Researcher: The target is a PNT domain-containing protein from Neoptera: MQLTMGVQTELRSWEWRTCLPPCPEPELPKDPRCWSRSDVAAWLHFMAMVHHLRVPLDRFLFNGKALCLMSMDMFLGRVPLGGKLLYKDFQIRLGRAMYSSC

The starting minibinder is: SAAERYARGIRELRRLAKKMSPRDERLFTILADLFRDSFALARKDGQPELLRDLEERLREVIAEAKRKAREYARELAAQ

In silico complex, binder last:
Amino acid sequence: MQLTMGVQTELRSWEWRTCLPPCPEPELPKDPRCWSRSDVAAWLHFMAMVHHLRVPLDRFLFNGKALCLMSMDMFLGRVPLGGKLLYKDFQIRLGRAMYSSC
Amino acid sequence: SAAERYARGIRELRRLAKKMSPRDERLFTILADLFRDSFALARKDGQPELLRDLEERLREVIAEAKRKAREYARELAAQ
């Protein structure tokens, strides 16, 4: 009697279909320089969920313009595990925006 | 005051940008505007950690701007 096996298999299939991607990327302005404080928080929440990071959101209470000025060391100072990933993701987004507006 | 020192730093950054290549001048002018706007907002919002970070970053960027301006001057002299 393998209803348990069927349930287990279907649960895993359901989990894959409904949870992948587990968190859709938030709708953010393409140019990170236009991000509000809430946009920064949404980006950090998304990154924390996807990459299983502990991000102290209360140390990022600023907009995208201020975030553009932060060094990698300032990211690492706030997020010791994963700060480099956050910095690099932000820099990729900023680079795309700066070159696409040409 | 700290605000006056920061404003002088932004003026220095703009001055140095005028001594760079056209591409670097554009970049460093954008940076100066970002530093001005971010500091004003951080003061308005009472964010002392951000204010300290902005002051530190501005000093670092001014140092980089000085290197860029010297490098460009040497390139022009070599032409």
């Amino acid at each position: 009697m393998q209803l348990t096996m069927g349930v287990q298999t279907e649960l895993r299939s359901w989990e894959w279909r409904t949870c992948l991607p587990p968190c859709p990327e938030p709708e953010l302005p393409k140019d990170p320089r236009c991000w509000s404080r809430s946009d920064v928080a949404a980006w950090l929440h998304f990154m924390a969920m996807v990459h299983h990071l502990r991000v102290p959101l209360d140390r990022f209470l600023f907009n995208g313009k201020a975030l553009c000025l932060m060094s990698m060391d300032m990211f690492l100072g706030r997020v010791p595990l994963g700060g480099k990933l956050l910095y690099k993701d932000f820099q990729i987004r900023l680079g795309r925006a700066m070159y696409s507006s040409c | 005051s700290a605000a006056e020192r920061y404003a002088r730093g932004i003026r220095e950054l703009r001055r140095l940008a005028k001594k760079m290549s056209p591409r670097d001048e554009r970049l460093f002018t954008i940076l100066a505007d970002l530093f001005r706007d971010s500091f004003a907002l951080a003061r308005k919002d009472g964010q002392p950690e951000l204010l300290r970070d902005l002051e530190e970053r501005l000093r670092e960027v001014i140092a980089e701007a000085k290197r860029k301006a010297r490098e460009y001057a040497r390139e022009l002299a070599a032409q």

Where do they meet?

Modeller: The binder's second and third helices and their connecting loop cover a nonpolar target patch of Phe62, Ala66, Leu69, Met70 and Met74, bordered by Arg59, Lys65, Asp73 and Arg78. All structures and binding effects here are computed, and none is measured.

Researcher: What does the first step, S38E with E49Y, do?

Modeller: Predicted affinity falls sharply, and no reliable pose emerges. The binder's small Ser38 rests against target Ala66, while its Glu49 forms salt bridges with target Arg59 and Arg78. Glutamate may crowd the first spot and tyrosine lacks the charge for the second, but their effects cannot be separated.

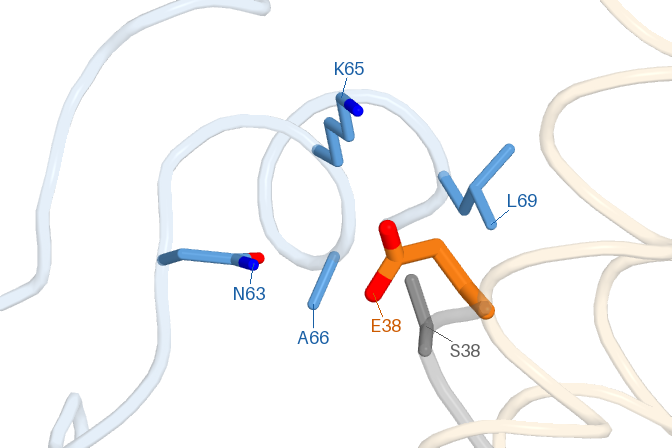
S38E near target Lys65, Ala66 and Leu69, with the old side chain gray, the new one orange and target residues blue. Throughout, dashed lines are the polar contacts of just the one model drawn; a bond that most other predictions lack is treated as absent in the text.

Researcher: And L31P with D45Y?

Modeller: The pair is predicted to destabilize the complex greatly. Before and after, these second-helix positions only graze target Leu69 and Arg37, respectively. Binder Asp53 loses contact with target Met70, perhaps because proline distorts the helix and disturbs packing farther away.

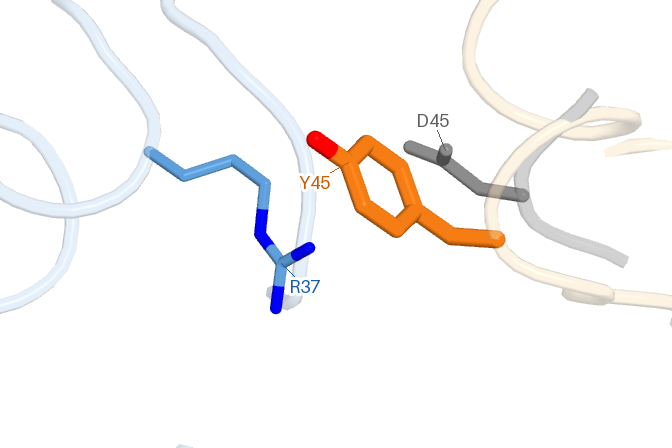
D45Y beside target Arg37.

Researcher: What about D53N, in the third helix?

Modeller: Predicted affinity drops steeply. Binder Asp53 lies against target Met70 and Met74 and pairs with Arg78. Asparagine, similar in shape but neutral, merely brushes target Asp73 in a shifted pose, and binder Glu49 loses its own bridge to Arg78. The charge seems to anchor this region.

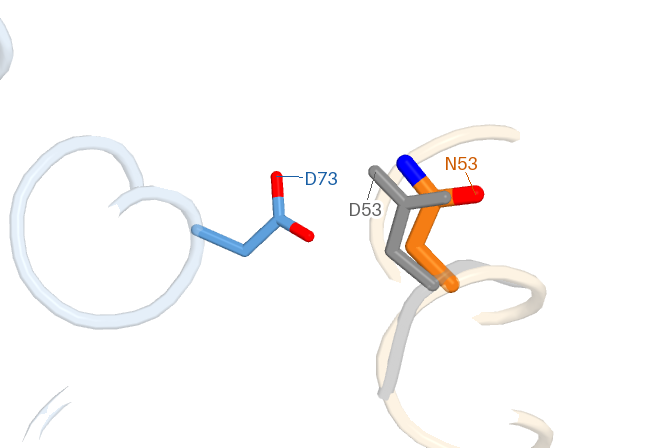
D53N near target Asp73, with the old binder overlaid on the new pose.

Researcher: How do I30E, Q47I and E49W fare together?

Modeller: They are predicted to destabilize the complex severely, leaving its arrangement uncertain. Binder Ile30 has no consistent contact, but Gln47, in the loop, hydrogen-bonds to the backbone of target Leu61. Isoleucine's side chain cannot do that, and tryptophan cannot replace Glu49's salt bridges. Either loss could matter.

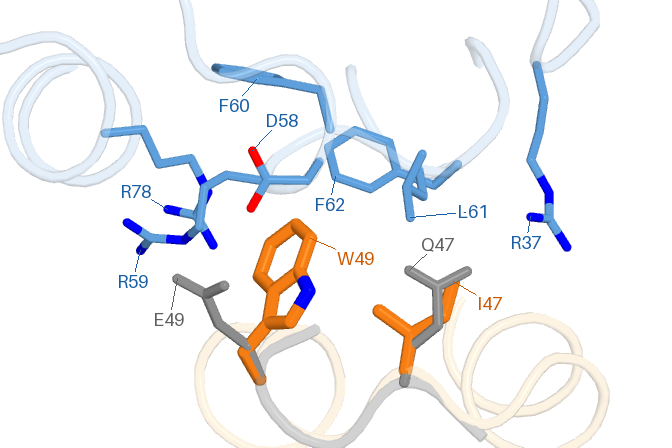
E49W and Q47I near target Arg59, Leu61 and Arg78.

Researcher: Next, L27Y, L54R and R57K?

Modeller: There is a large fall in predicted affinity, with no dependable pose. Binder Leu27 only skims target Met98, whereas Leu54 nestles against target Leu69 and Arg57 hydrogen-bonds to that residue's backbone. A charge at position 54 probably suits the greasy patch poorly, though it is not tested alone.

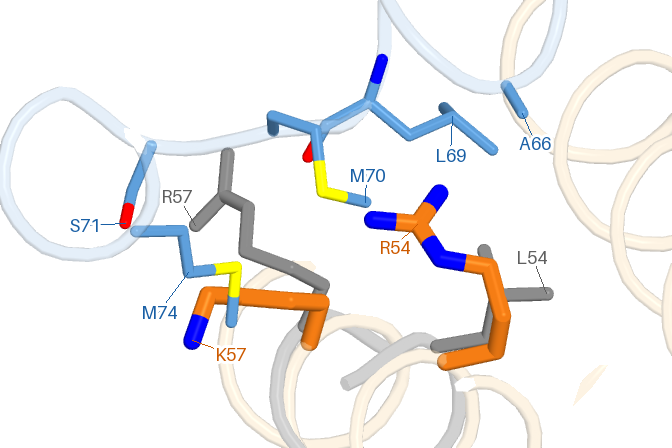
R57K and L54R near target Leu69, Ser71 and Met74, with the variant overlaid on the earlier pose.

Researcher: What happens with E49P and L50Y?

Modeller: The complex is predicted to be far less stable, and the binder finds no clear placement. Proline removes Glu49's charge and may strain the third helix. Binder Leu50 fits against target Phe62 and Met70, where tyrosine may be too bulky or polar.

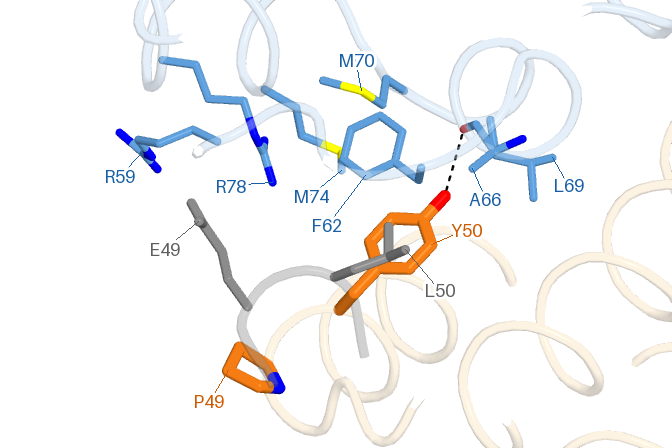
L50Y and E49P near target Arg59, Phe62, Met70 and Arg78.

Researcher: And D53M?

Modeller: Predicted affinity falls. Methionine keeps contact with target Met74 but loses Met70 and the bridge to Arg78. Binder Glu49's bridge to Arg78 also goes, as it does with asparagine at 53. Nonpolar contact apparently cannot make up for the missing acid.

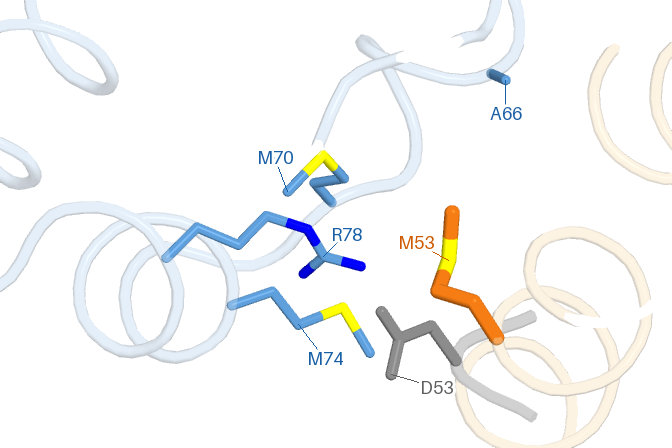
D53M among target Met70, Met74 and Arg78.

Researcher: What comes of S38A with E49M?

Modeller: This step is predicted to destabilize the complex heavily, with no trustworthy pose. Alanine is unlikely to crowd target Ala66, although it lacks serine's hydroxyl. Methionine forfeits the salt bridges to target Arg59 and Arg78, a plausible but unproven cause.

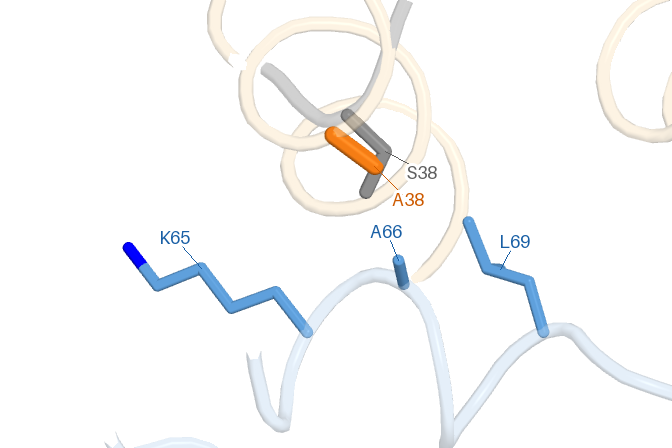
S38A near target Lys65, Ala66 and Leu69.

Researcher: How about E56K with E75R?

Modeller: Predicted affinity rises, making this the best design so far, and both substitutions carry forward. Binder Lys56 leans on target Met74 just as the glutamate does, and position 75 has no lasting contact either way. The contacts don't explain the gain, though the change in overall charge might contribute.

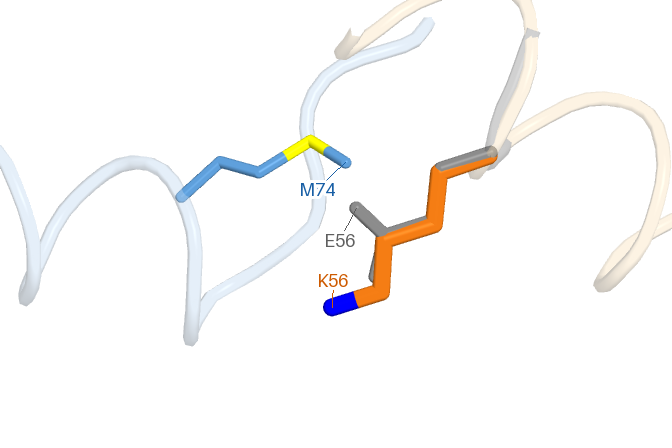
E56K beside target Met74.

Researcher: On that design, what do F35Y, D37A and R57Q do?

Modeller: They bring a steep drop in predicted affinity and leave the pose unresolved. Binder Phe35 presses on target Leu69, Asp37 grazes target Lys65, and Arg57 bonds to Leu69's backbone. Tyrosine's hydroxyl may be awkward in nonpolar surroundings, but no substitution can be singled out.

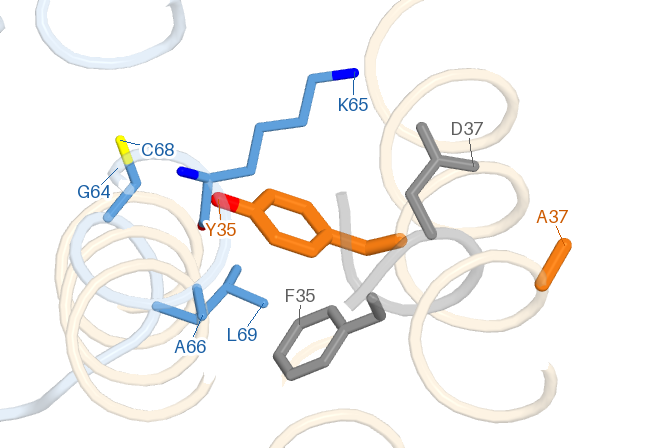
F35Y and D37A near target Lys65 and Leu69, with the variant overlaid on the earlier pose.

Researcher: And I30T?

Modeller: It is predicted to stabilize the complex and joins the best design so far. In the binder's second helix, Ile30 just brushes target Arg33, while the smaller, more polar threonine has no regular partner. Binder Glu49 regains close contact with target Arg78, so the benefit may be indirect.

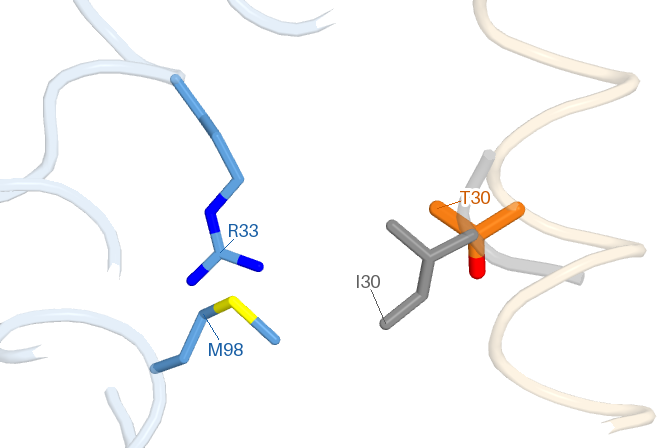
I30T near target Arg33 and Met98.

Researcher: What about Q47N, R57Q and E60R?

Modeller: Predicted affinity rises, and all three are kept. Binder Asn47 and Gln57 preserve the backbone hydrogen bonds to target Leu61 and Leu69, with less surrounding contact. Where Glu60 has no steady partner, binder Arg60 hydrogen-bonds to target Ser71 and forms a salt bridge with Asp73. Binder Lys56 now pairs with Asp73 too, while Asp45 loses a bridge to target Arg37. Positive charge around Asp73 plausibly helps, but the credit belongs to the group. Evidently R57Q can be accommodated, at least in this company.

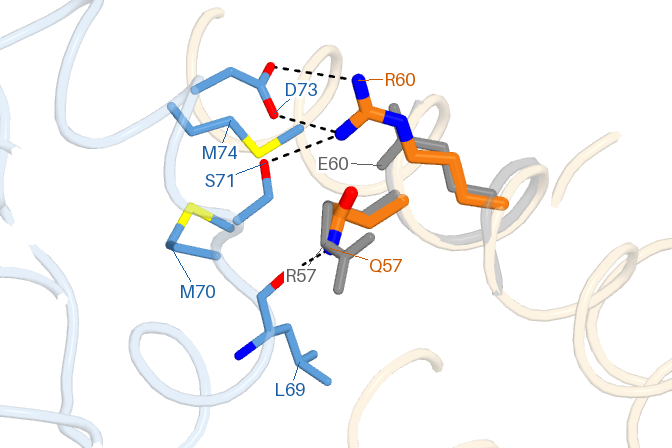
R57Q and E60R near target Leu69, Ser71, Asp73 and Met74.

Researcher: What does L34V do?

Modeller: Alone, it is predicted to destabilize the complex drastically, and no convincing pose remains. Binder Leu34 reaches from the second helix to target Lys65 and Leu69. Valine is also nonpolar, but it is shorter and less suited to helices, so it probably cannot fill that space.

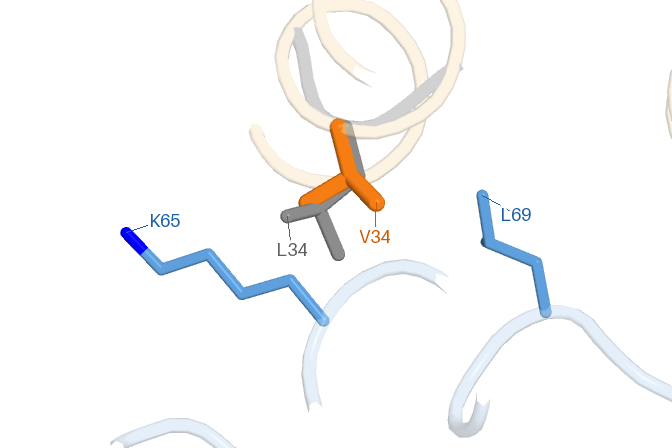
L34V near target Lys65 and Leu69, with the variant overlaid on the earlier pose.

Researcher: And L31V, S38T and E49D?

Modeller: Predicted affinity is essentially unchanged, and they are not kept. Binder Val31 loses a faint contact with target Leu69, while Thr38 touches both Ala66 and Leu69. Binder Asp49 retains the bridges to target Arg59 and Arg78, suggesting that charge matters more than length there. Binder Leu50 gains contact with target Ala66, but it and Asp53 lose Met70.

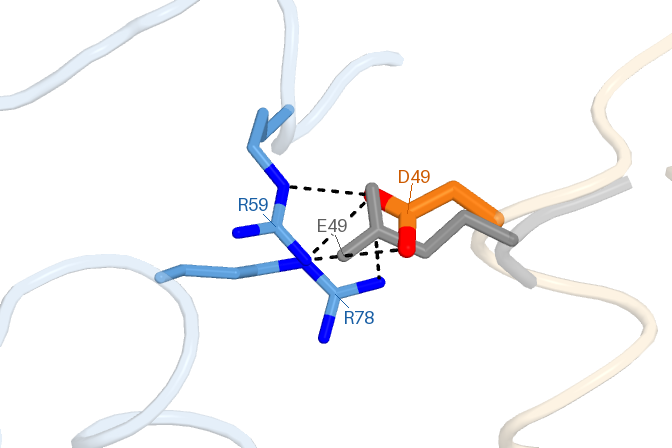
E49D with target Arg59 and Arg78.

Researcher: What follows from E49R with R60M?

Modeller: Predicted affinity plunges. The binder adopts a different pose, its Arg49 skimming target Glu27 and its Met60 lying on target Pro21. In the earlier pose, Arg49 would face positive charges and Met60 could not pair with target Asp73, so both edges of the site probably lose their hold.

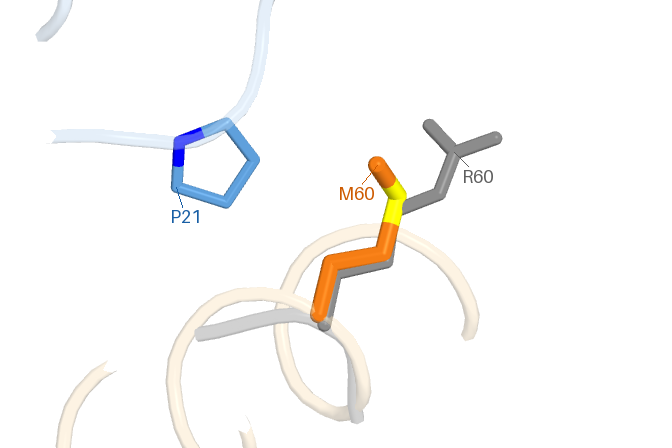
R60M near target Pro21, with the old binder overlaid on the new pose.

Researcher: And S38W?

Modeller: Tryptophan is predicted to destabilize the complex greatly, leaving no credible pose. Binder Ser38 sits close against target Ala66, where threonine also fits but a large double ring probably does not.

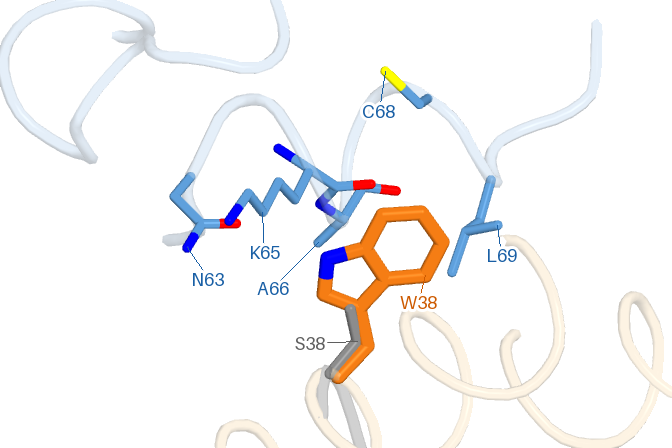
S38W near target Lys65, Ala66 and Leu69, with the variant overlaid on the earlier pose.

Researcher: Which design is best overall?

Modeller: The one carrying I30T, Q47N, E56K, R57Q, E60R and E75R. Its predicted affinity is far above the start's, and its interface is modelled with confidence. Its sequence is: SAAERYARGIRELRRLAKKMSPRDERLFTTLADLFRDSFALARKDGNPELLRDLEKQLRRVIAEAKRKAREYARRLAAQ

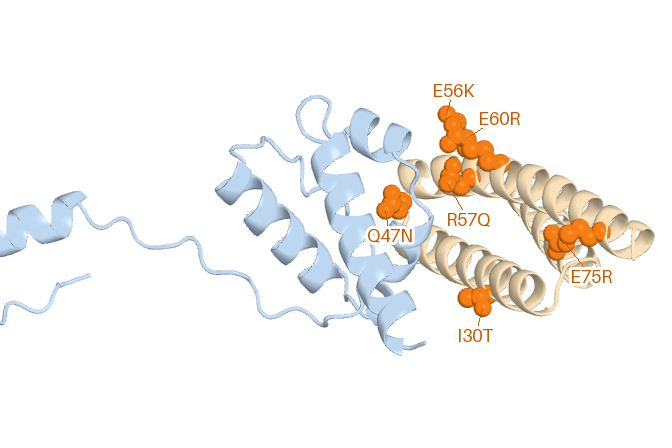
The final complex, with the target pale blue, the binder pale orange and the substituted side chains as orange spheres.

Researcher: What does this target want from a binder?

Modeller: The predictions favor a nonpolar center with matched charges on either side. Binder Leu34, Phe35, Leu50 and Leu54 cover the patch around target Leu69 and Met70, with a small serine or threonine at 38 facing Ala66. Acids at binder positions 49 and 53 meet the target's Arg59 and Arg78 edge, while Lys56 and Arg60 meet target Asp73. Side chains able to donate hydrogen bonds at 47 and 57 hold the target backbone at Leu61 and Leu69.

The clearest things to avoid, each seen alone, are shortening Leu34, placing a bulky ring at 38 and removing the charge at 53. Combined substitutions also argue, less firmly, against losing the acid at 49, adding polar groups to the nonpolar center and putting proline in the helices.